Mutating a minibinder against the ribosomal silencing factor RsfS

The surface that the binder covered on RsfS, the ribosomal silencing factor of Pseudomonadota, was largely hydrophobic at its centre. Aromatic and aliphatic side chains from the target's strands and helices formed this patch, with acidic residues along one edge and a loop of serines and hydrophobic residues along another. The binder, a 68-residue protein of three helices, covered it mainly with its second and third helices.

Target sequence: MNTEQLLILVEKVLDEKKAKDIKILDVRHLSSITDFMIVASGNTDRQVNALTQHVIQQAKIHGHQPLGEEGSQVGEWALVDLGDIIVHVMQPRIRDFYQLEKLWNDMDKETLFQSAAG

Starting binder sequence: MTREEKTAAMRAAAQVFADHDPGIYRMFMHMYDIIVEERPDPEDFDRGFAIFMRVARLYRPRLERKLR

Predicted complex (target, then binder):
């Protein structure tokens, strides 16, 4: 399964399980660790855990063994490492508090500007 | 752990990225500033510390794997 197919799978799994505000962030020019981040929300700790476990299960079914998982049992901010993709599932309060999407967008603008300036 | 020890642990966890992945380093320092500089009450600080270290535990092996 290539990265594009994995992005489609993860987004579909999250959507089918009623995750909110699913966003895909292309971070290839900002980070050397991964290519994409998928950010999504679950309203409760149990939904965050369920979303995370379904992503893990579906990745395994399609032959993509996750490299790591953190935080799913606590259910505030869960992470799944799928290699080229890291999935972040957060409660809305946590997502709004840290605003990582804004941070990455700001870095994206800065990196483009810095590259042109030298 | 004391608040001071937790603060130092978060800083140390972020620092490993400084020379290898400035983007991820900025992500952790962004979280650090919110947790440490916003002066949340003790419950919010401890929650932030736990979240920070879980995110760091996920990302740290990625750095090591990428550098191989």
């Amino acid at each position: 399964m290539n990265t594009e197919q994995l992005l489609i799978l993860v987004e579909k799994v999250l959507d089918e399980k009623k995750a909110k505000d699913i966003k895909i962030l292309d971070v290839r020019h900002l980070s050397s660790i991964t290519d994409f981040m998928i950010v999504a929300s679950g309203n409760t700790d149990r939904q965050v855990n369920a979303l995370t476990q379904h992503v893990i299960q579906q990745a395994k079914i399609h032959g993509h063994q996750p490299l790591g998982e953190e935080g799913s049992q606590v259910g505030e901010w869960a992470l799944v490492d799928l290699g080229d993709i890291i999935v972040h599932v957060m409660q809305p309060r946590i997502r709004d508090f840290y605003q990582l999407e804004k941070l990455w967008n700001d870095m994206d603008k800065e990196t483009l500007f810095q590259s042109a300036a030298g | 752990m004391t608040r001071e020890e937790k603060t130092a642990a978060m800083r140390a966890a972020a620092q490993v990225f400084a020379d290898h992945d400035p983007g991820i380093y900025r992500m952790f320092m962004h979280m650090y500033d919110i947790i440490v500089e916003e002066r949340p009450d003790p419950e919010d600080f401890d929650r932030g510390f736990a979240i920070f270290m879980r995110v760091a535990r996920l990302y740290r092996p990625r750095l090591e794997r990428k550098l191989r």

All structures and effects on binding described here were inferred by computation, and none was observed in an experiment. In each round, a mutation was made in the incumbent, meaning the best design up to that point, and the variant was compared with it. Every mutation was in the binder.

Round 1. G23N added an amide side chain to the second helix, where glycine had only grazed the target's L30, W104 and M107. Predicted binding was improved, and the variant became the incumbent. N23 formed a hydrogen bond to the backbone of L30 and rested against W104 and M107, although binder I24 lost contact with target S31. Asparagine probably suited this spot because it could fill a small gap while offering a polar partner to the target's backbone.

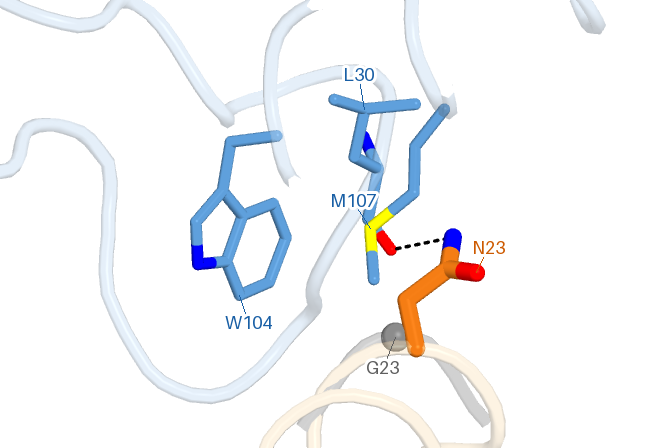
G23N beside target L30, W104 and M107, with the old side chain in gray, the new one in orange and target residues in blue. Each close-up shows one of several predicted models, with close polar atoms joined by dashes; the text counts only contacts that most of the models share.

Round 2. Binder M31, in the second helix, lay against the aromatic rings of target W77 and Y98. The mutation M31H came out behind in the prediction and was set aside. Histidine still met these rings, but binder I35 lost its contact with Y98. A likely cost was placing a polar ring in hydrophobic surroundings without a hydrogen bond to compensate.

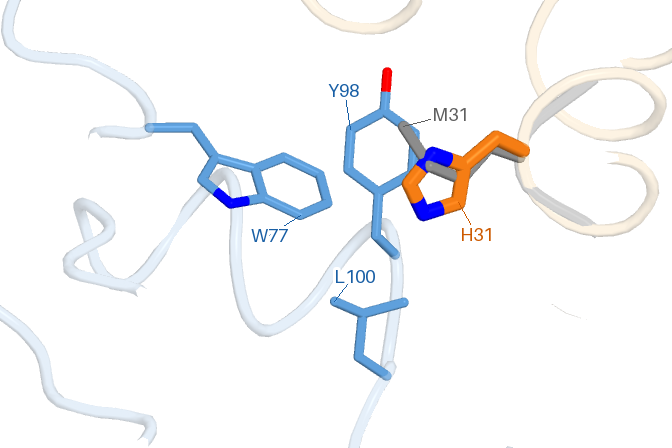
M31H with target W77, Y98 and L100.

Round 3. N23M exchanged the asparagine that bonded to the target's L30 backbone and touched W104 and M107 for a longer, nonpolar residue. Predicted binding was weaker, so N23 stayed. Methionine reached target V27, L30, S31 and M37 as well as W104 and M107, and new contacts appeared elsewhere, including a salt bridge from binder R54 to target E76. However, the bond to L30 vanished, and binder I24 and M27 parted from target W104 and L103, respectively. The wider reach apparently did not repay the lost hydrogen bond and the disturbance to its neighbours.

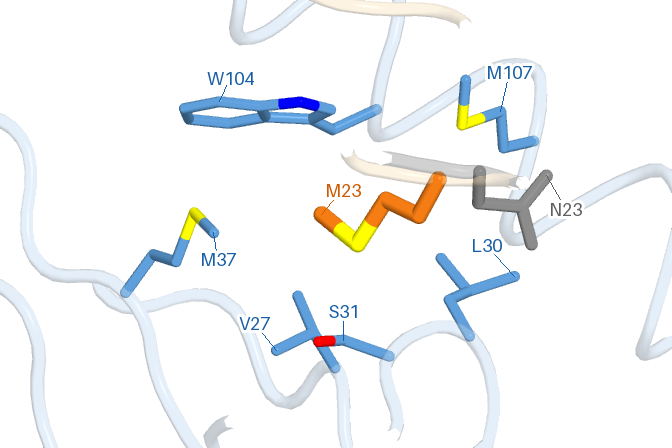
N23M among target V27, L30, S31, M37, W104 and M107.

Round 4. In the third helix, G48P replaced a glycine that only brushed target Y98. Predicted binding was unchanged, and the incumbent was kept. Proline made similarly faint contact with Y98, which suggested that it added little to the interface.

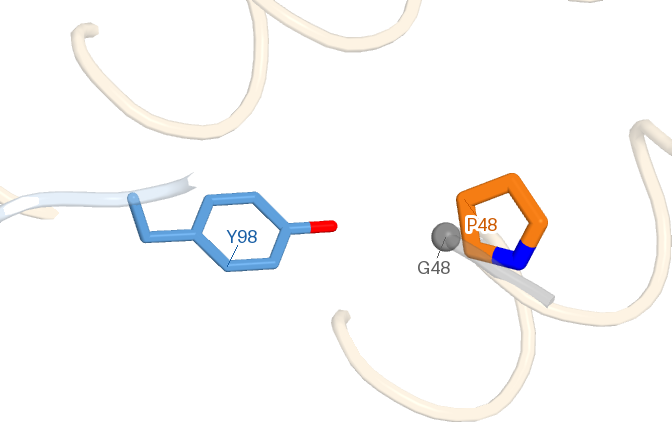
G48P next to target Y98.

Round 5. I51W put a large aromatic ring in place of a third-helix isoleucine that sat against target W77. This reduced predicted binding, and I51 was retained. Tryptophan kept the W77 contact and also touched and hydrogen-bonded to target E76. Farther away, binder D21 lost its packing against target I33, and binder Y59 against target M37. The bulky ring may have shifted the binder enough to loosen its fit elsewhere.

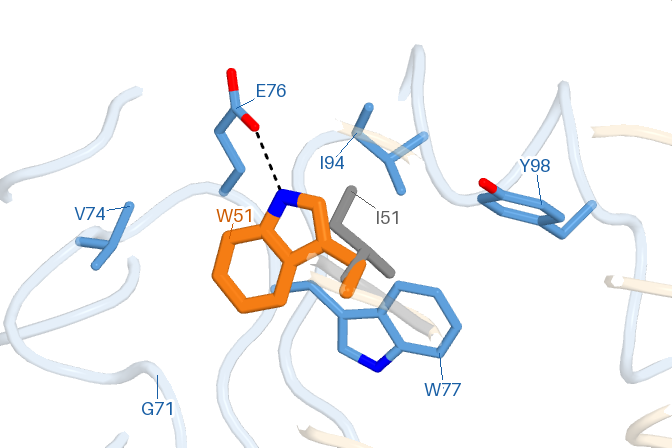
I51W with target G71, V74, E76, W77, I94 and Y98.

Round 6. Binder E38, at the end of the second helix, scarcely reached target F97. With E38L, the design came out neither ahead nor behind in the prediction, and the mutation was not kept. Leucine did settle against F97, but this hydrophobic contact was perhaps too peripheral to matter.

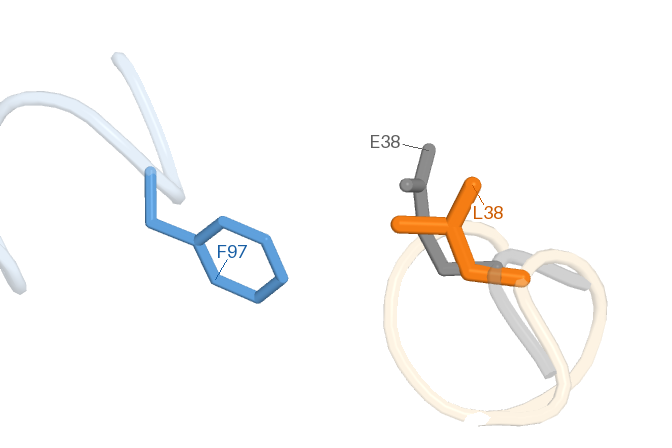
E38L beside target F97.

Round 7. D21H altered the loop before the second helix, where aspartate hydrogen-bonded to target S31 and the backbone of S32 while touching S31 and I33. Predicted binding stayed about the same, and D21 remained. Histidine gave up those bonds but lay against S32 and I33, and binder I24 regained contact with S31. The new packing may have offset the lost polar interactions.

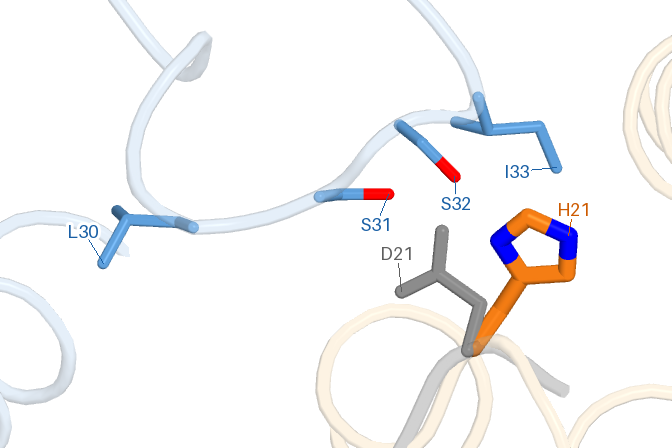
D21H at target L30, S31, S32 and I33.

Round 8. V55L lengthened a third-helix side chain that rested on W77 and L79 of the target's strands. The prediction showed no clear change in binding, so valine was kept. Leucine touched the same residues, while binder R54 traded target V74 for E70. Either aliphatic side chain seemed able to cover this patch.

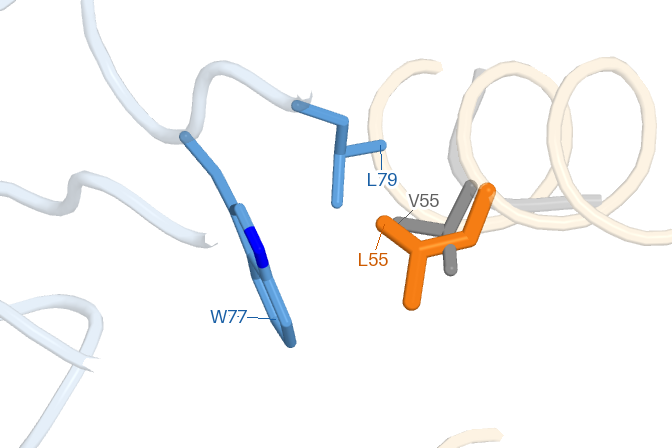
V55L with target W77 and L79.

Round 9. R47Q removed a positive charge from the third helix. The arginine had formed a salt bridge with target E76 but also sat near the like charge of target R93. Predicted binding was essentially unchanged, and the incumbent stood. Glutamine touched and hydrogen-bonded to E76, and binder R54 took up a salt bridge with that glutamate, plausibly making up for the one lost.

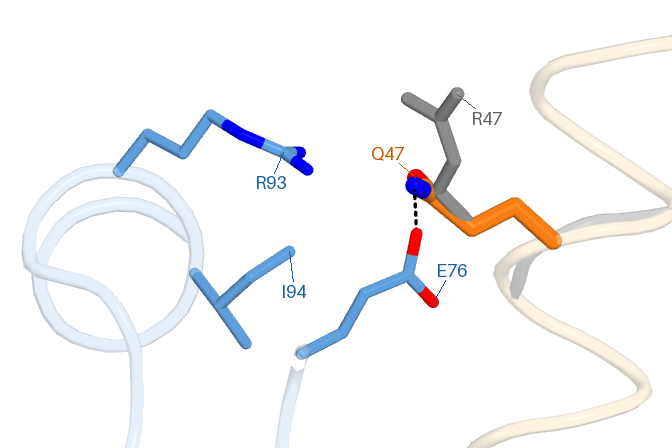
R47Q near target E76, R93 and I94.

Round 10. D21R reversed the charge of the loop aspartate that bonded to target S31 and S32 and touched I33. The variant fell behind in the prediction and was dropped. Arginine merely lay against S32, and binder F17 lost contact with I33. Binder N23 also moved its hydrogen bond from the target's L30 backbone to that of S31, and left W104 for I33. Since histidine had given up the aspartate's bonds without penalty, this wider rearrangement was the likelier cause.

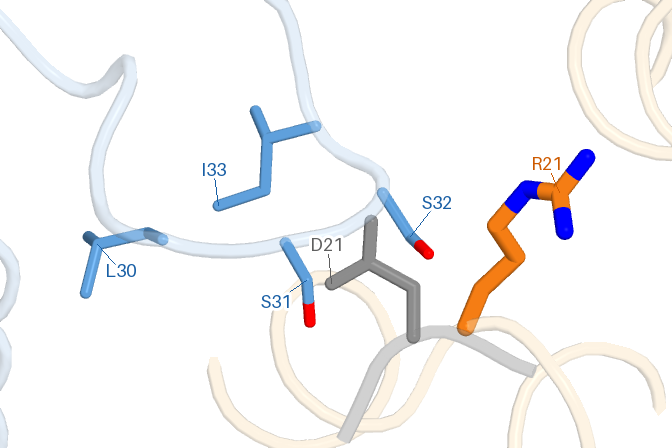
D21R at target L30, S31, S32 and I33.

Round 11. E38V placed a short, branched side chain where glutamate had made glancing contact with target F97. Binding was predicted to be much as before, and E38 stayed. Valine met the F97 ring as leucine had, again suggesting that extra hydrophobic contact here was worth little.

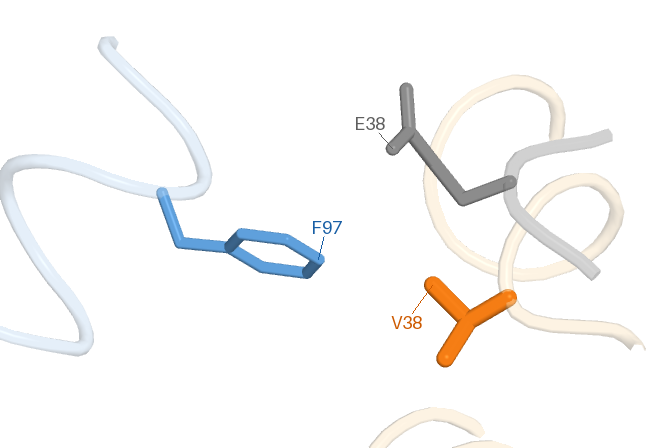
E38V beside target F97.

Round 12. M31F substituted an aromatic ring for the methionine lying against target W77 and Y98. The variant drew level with the incumbent in the prediction and did not replace it. Phenylalanine kept those contacts and reached target L100, while binder R54 lost touch with target V74. Set beside M31H, this suggested that the site accepted a ring provided it was nonpolar.

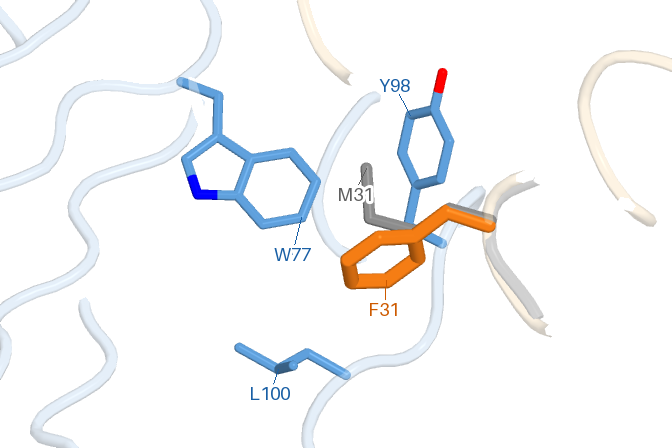
M31F with target W77, Y98 and L100.

Round 13. Binder R62, in the third helix, formed a salt bridge with target D81 and hydrogen bonds to the backbone of I33 and G83, lying against each. R62T left predicted binding unchanged and was not carried forward. Threonine touched I33 and hydrogen-bonded to D81, and binder R57 gained contact with target E70. The arginine's elaborate network was apparently worth no more than this simpler arrangement.

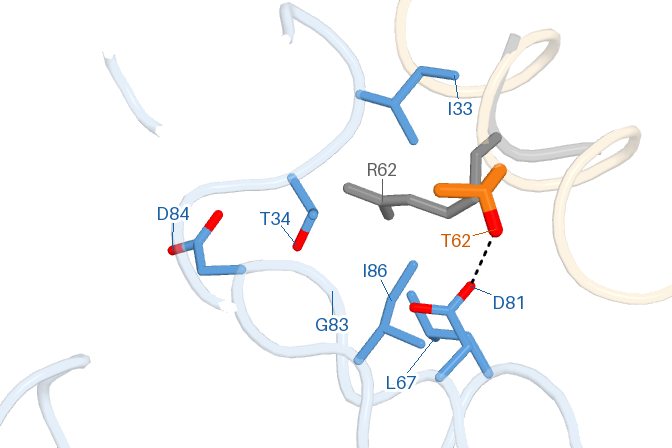
R62T amid target residues including I33, D81 and G83.

Round 14. G48N introduced an amide at the third-helix glycine that lay just within reach of target Y98. Predicted binding was neither stronger nor weaker, so glycine remained. Asparagine formed a hydrogen bond to Y98, which may only have replaced bonds that these groups would otherwise make with water.

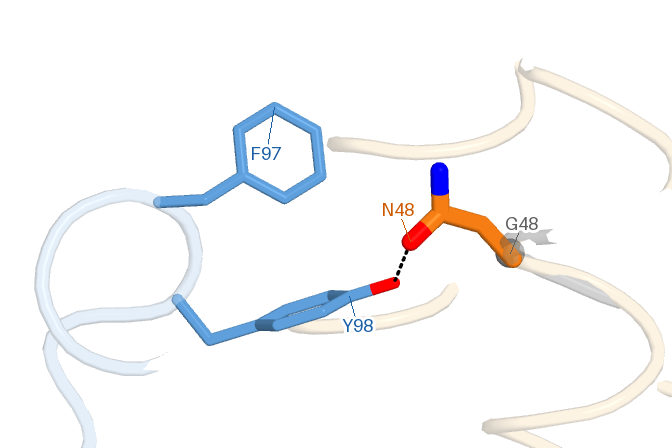
G48N near target F97 and Y98.

Round 15. Near the binder's C-terminus, K66S shortened a lysine that hydrogen-bonded to the backbone of target S32. The prediction placed the two designs about even, and the incumbent was retained. Serine only skimmed target S32 and I33, so the lysine's bond had probably contributed little.

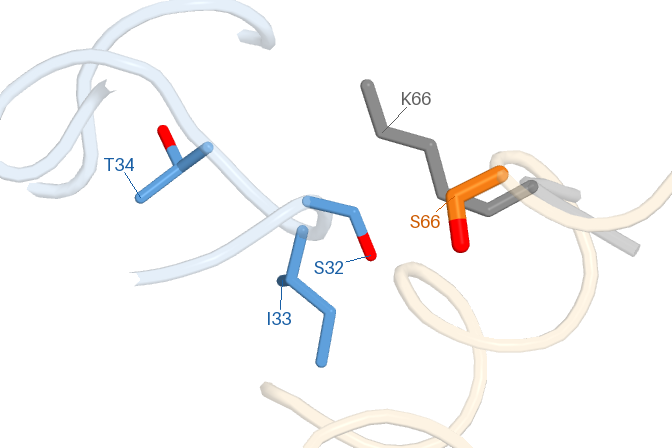
K66S beside target S32, I33 and T34.

Round 16. L58I moved the branch point of a third-helix side chain that lay across target E69, E70, L79, D81 and I86. Predicted binding held steady, and leucine stayed. Isoleucine kept these contacts and added target G68, while binder R54 and R57 came against E70. In exchange, R54 left target V74 and binder Y59 left target M37, so gains and losses may have cancelled.

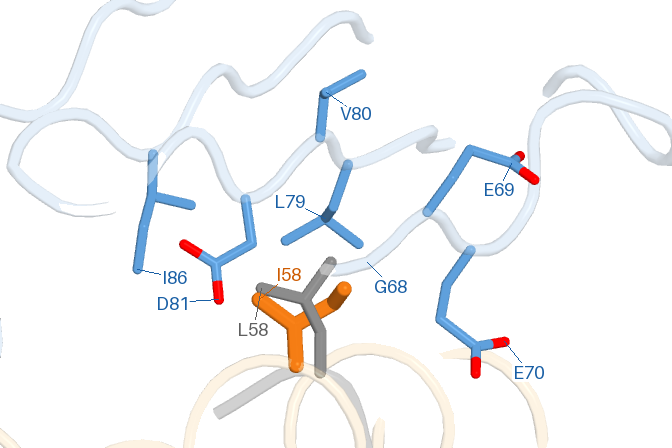
L58I with target G68, E69, E70, L79, V80, D81 and I86.

Round 17. R62A cut back to a methyl group the arginine that paired with target D81 and bonded to the backbone of I33 and G83. The variant came out ahead in the prediction and became the incumbent, carrying A62 alongside N23. Alanine hardly touched I33 or D81. Binder R57 gained contact with target E70, and binder R47 no longer sat close to the like charge of target R93. The contacts did not fully explain the gain, since the R57 contact had also appeared with threonine and removing R47's charge had not helped. Possibly alanine, which favours helices, avoided the cost of confining a polar side chain that arginine and threonine both paid.

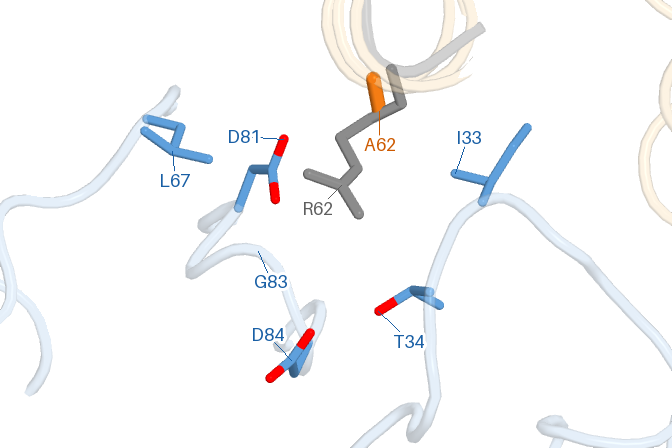
R62A amid target I33, T34, L67, D81, G83 and D84.

Round 18. G48H set an imidazole ring where glycine had lightly touched target Y98. There was no appreciable change in predicted binding, and the mutation was not adopted. Histidine lay against target F97 and Y98 and hydrogen-bonded to Y98, while binder I51 gained contact with target E76. With proline and asparagine also neutral, position 48 seemed to have little influence despite the contacts available there.

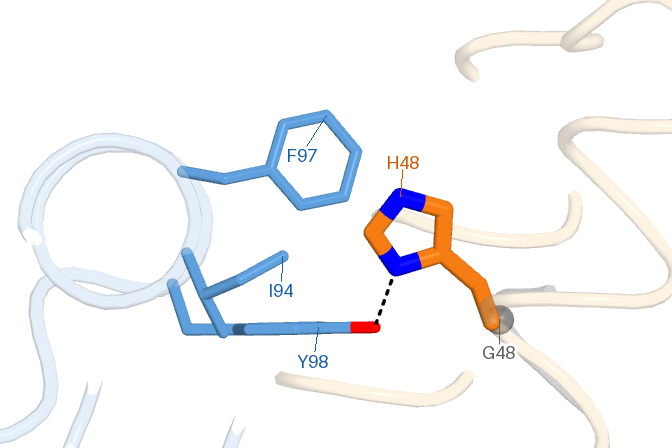
G48H near target I94, F97 and Y98.

The best design overall was the incumbent from round 17, which differed from the start by G23N and R62A. Its predicted binding was far stronger than that of the starting binder, and its interface was modelled with confidence.

Final binder sequence: MTREEKTAAMRAAAQVFADHDPNIYRMFMHMYDIIVEERPDPEDFDRGFAIFMRVARLYRPALERKLR

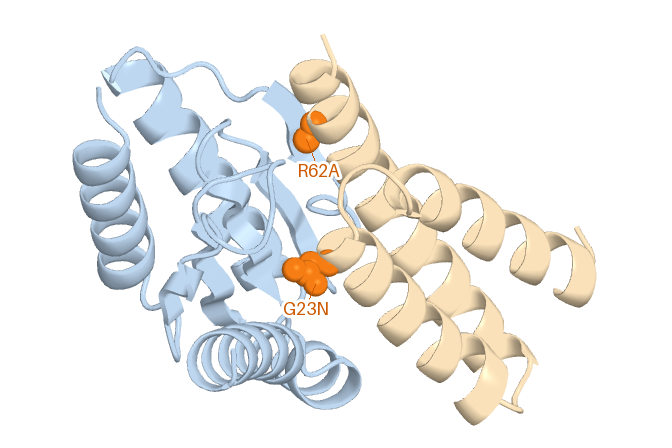
The final complex, with the target in pale blue, the binder in pale orange and the side chains that differ from the start as orange spheres.

Taken together, the predictions favoured a binder that laid nonpolar side chains of moderate size over the centre of the site. Binder M31, I51, V55 and L58 covered the area around target W77 and L79, where phenylalanine at 31, leucine at 55 and isoleucine at 58 were tolerated. Binder I24, M27, I34 and I35 covered the target's helical patch of F97, Y98, L100, L103 and W104, and binder Y59 lay against target M37 and I86 while bonding to H88. These latter positions were never mutated, so their importance was inferred from contacts alone.

Beside the target's L30 to I33 loop, the predictions favoured compact residues: asparagine at binder position 23, able to bond to the target's backbone, alanine at 62, and aspartate or histidine at 21. Binder R26, R47, R57 and R65 formed salt bridges with target E110, E76, E70 and D81, respectively, although positions 47 and 62 showed that a modelled salt bridge could be dispensable. Added contacts at 38 and 48 brought no predicted benefit. The choices to avoid, by these predictions, were a polar ring at 31, a long nonpolar side chain at 23, tryptophan at 51 and arginine at 21, each of which came with lost contacts elsewhere in the interface.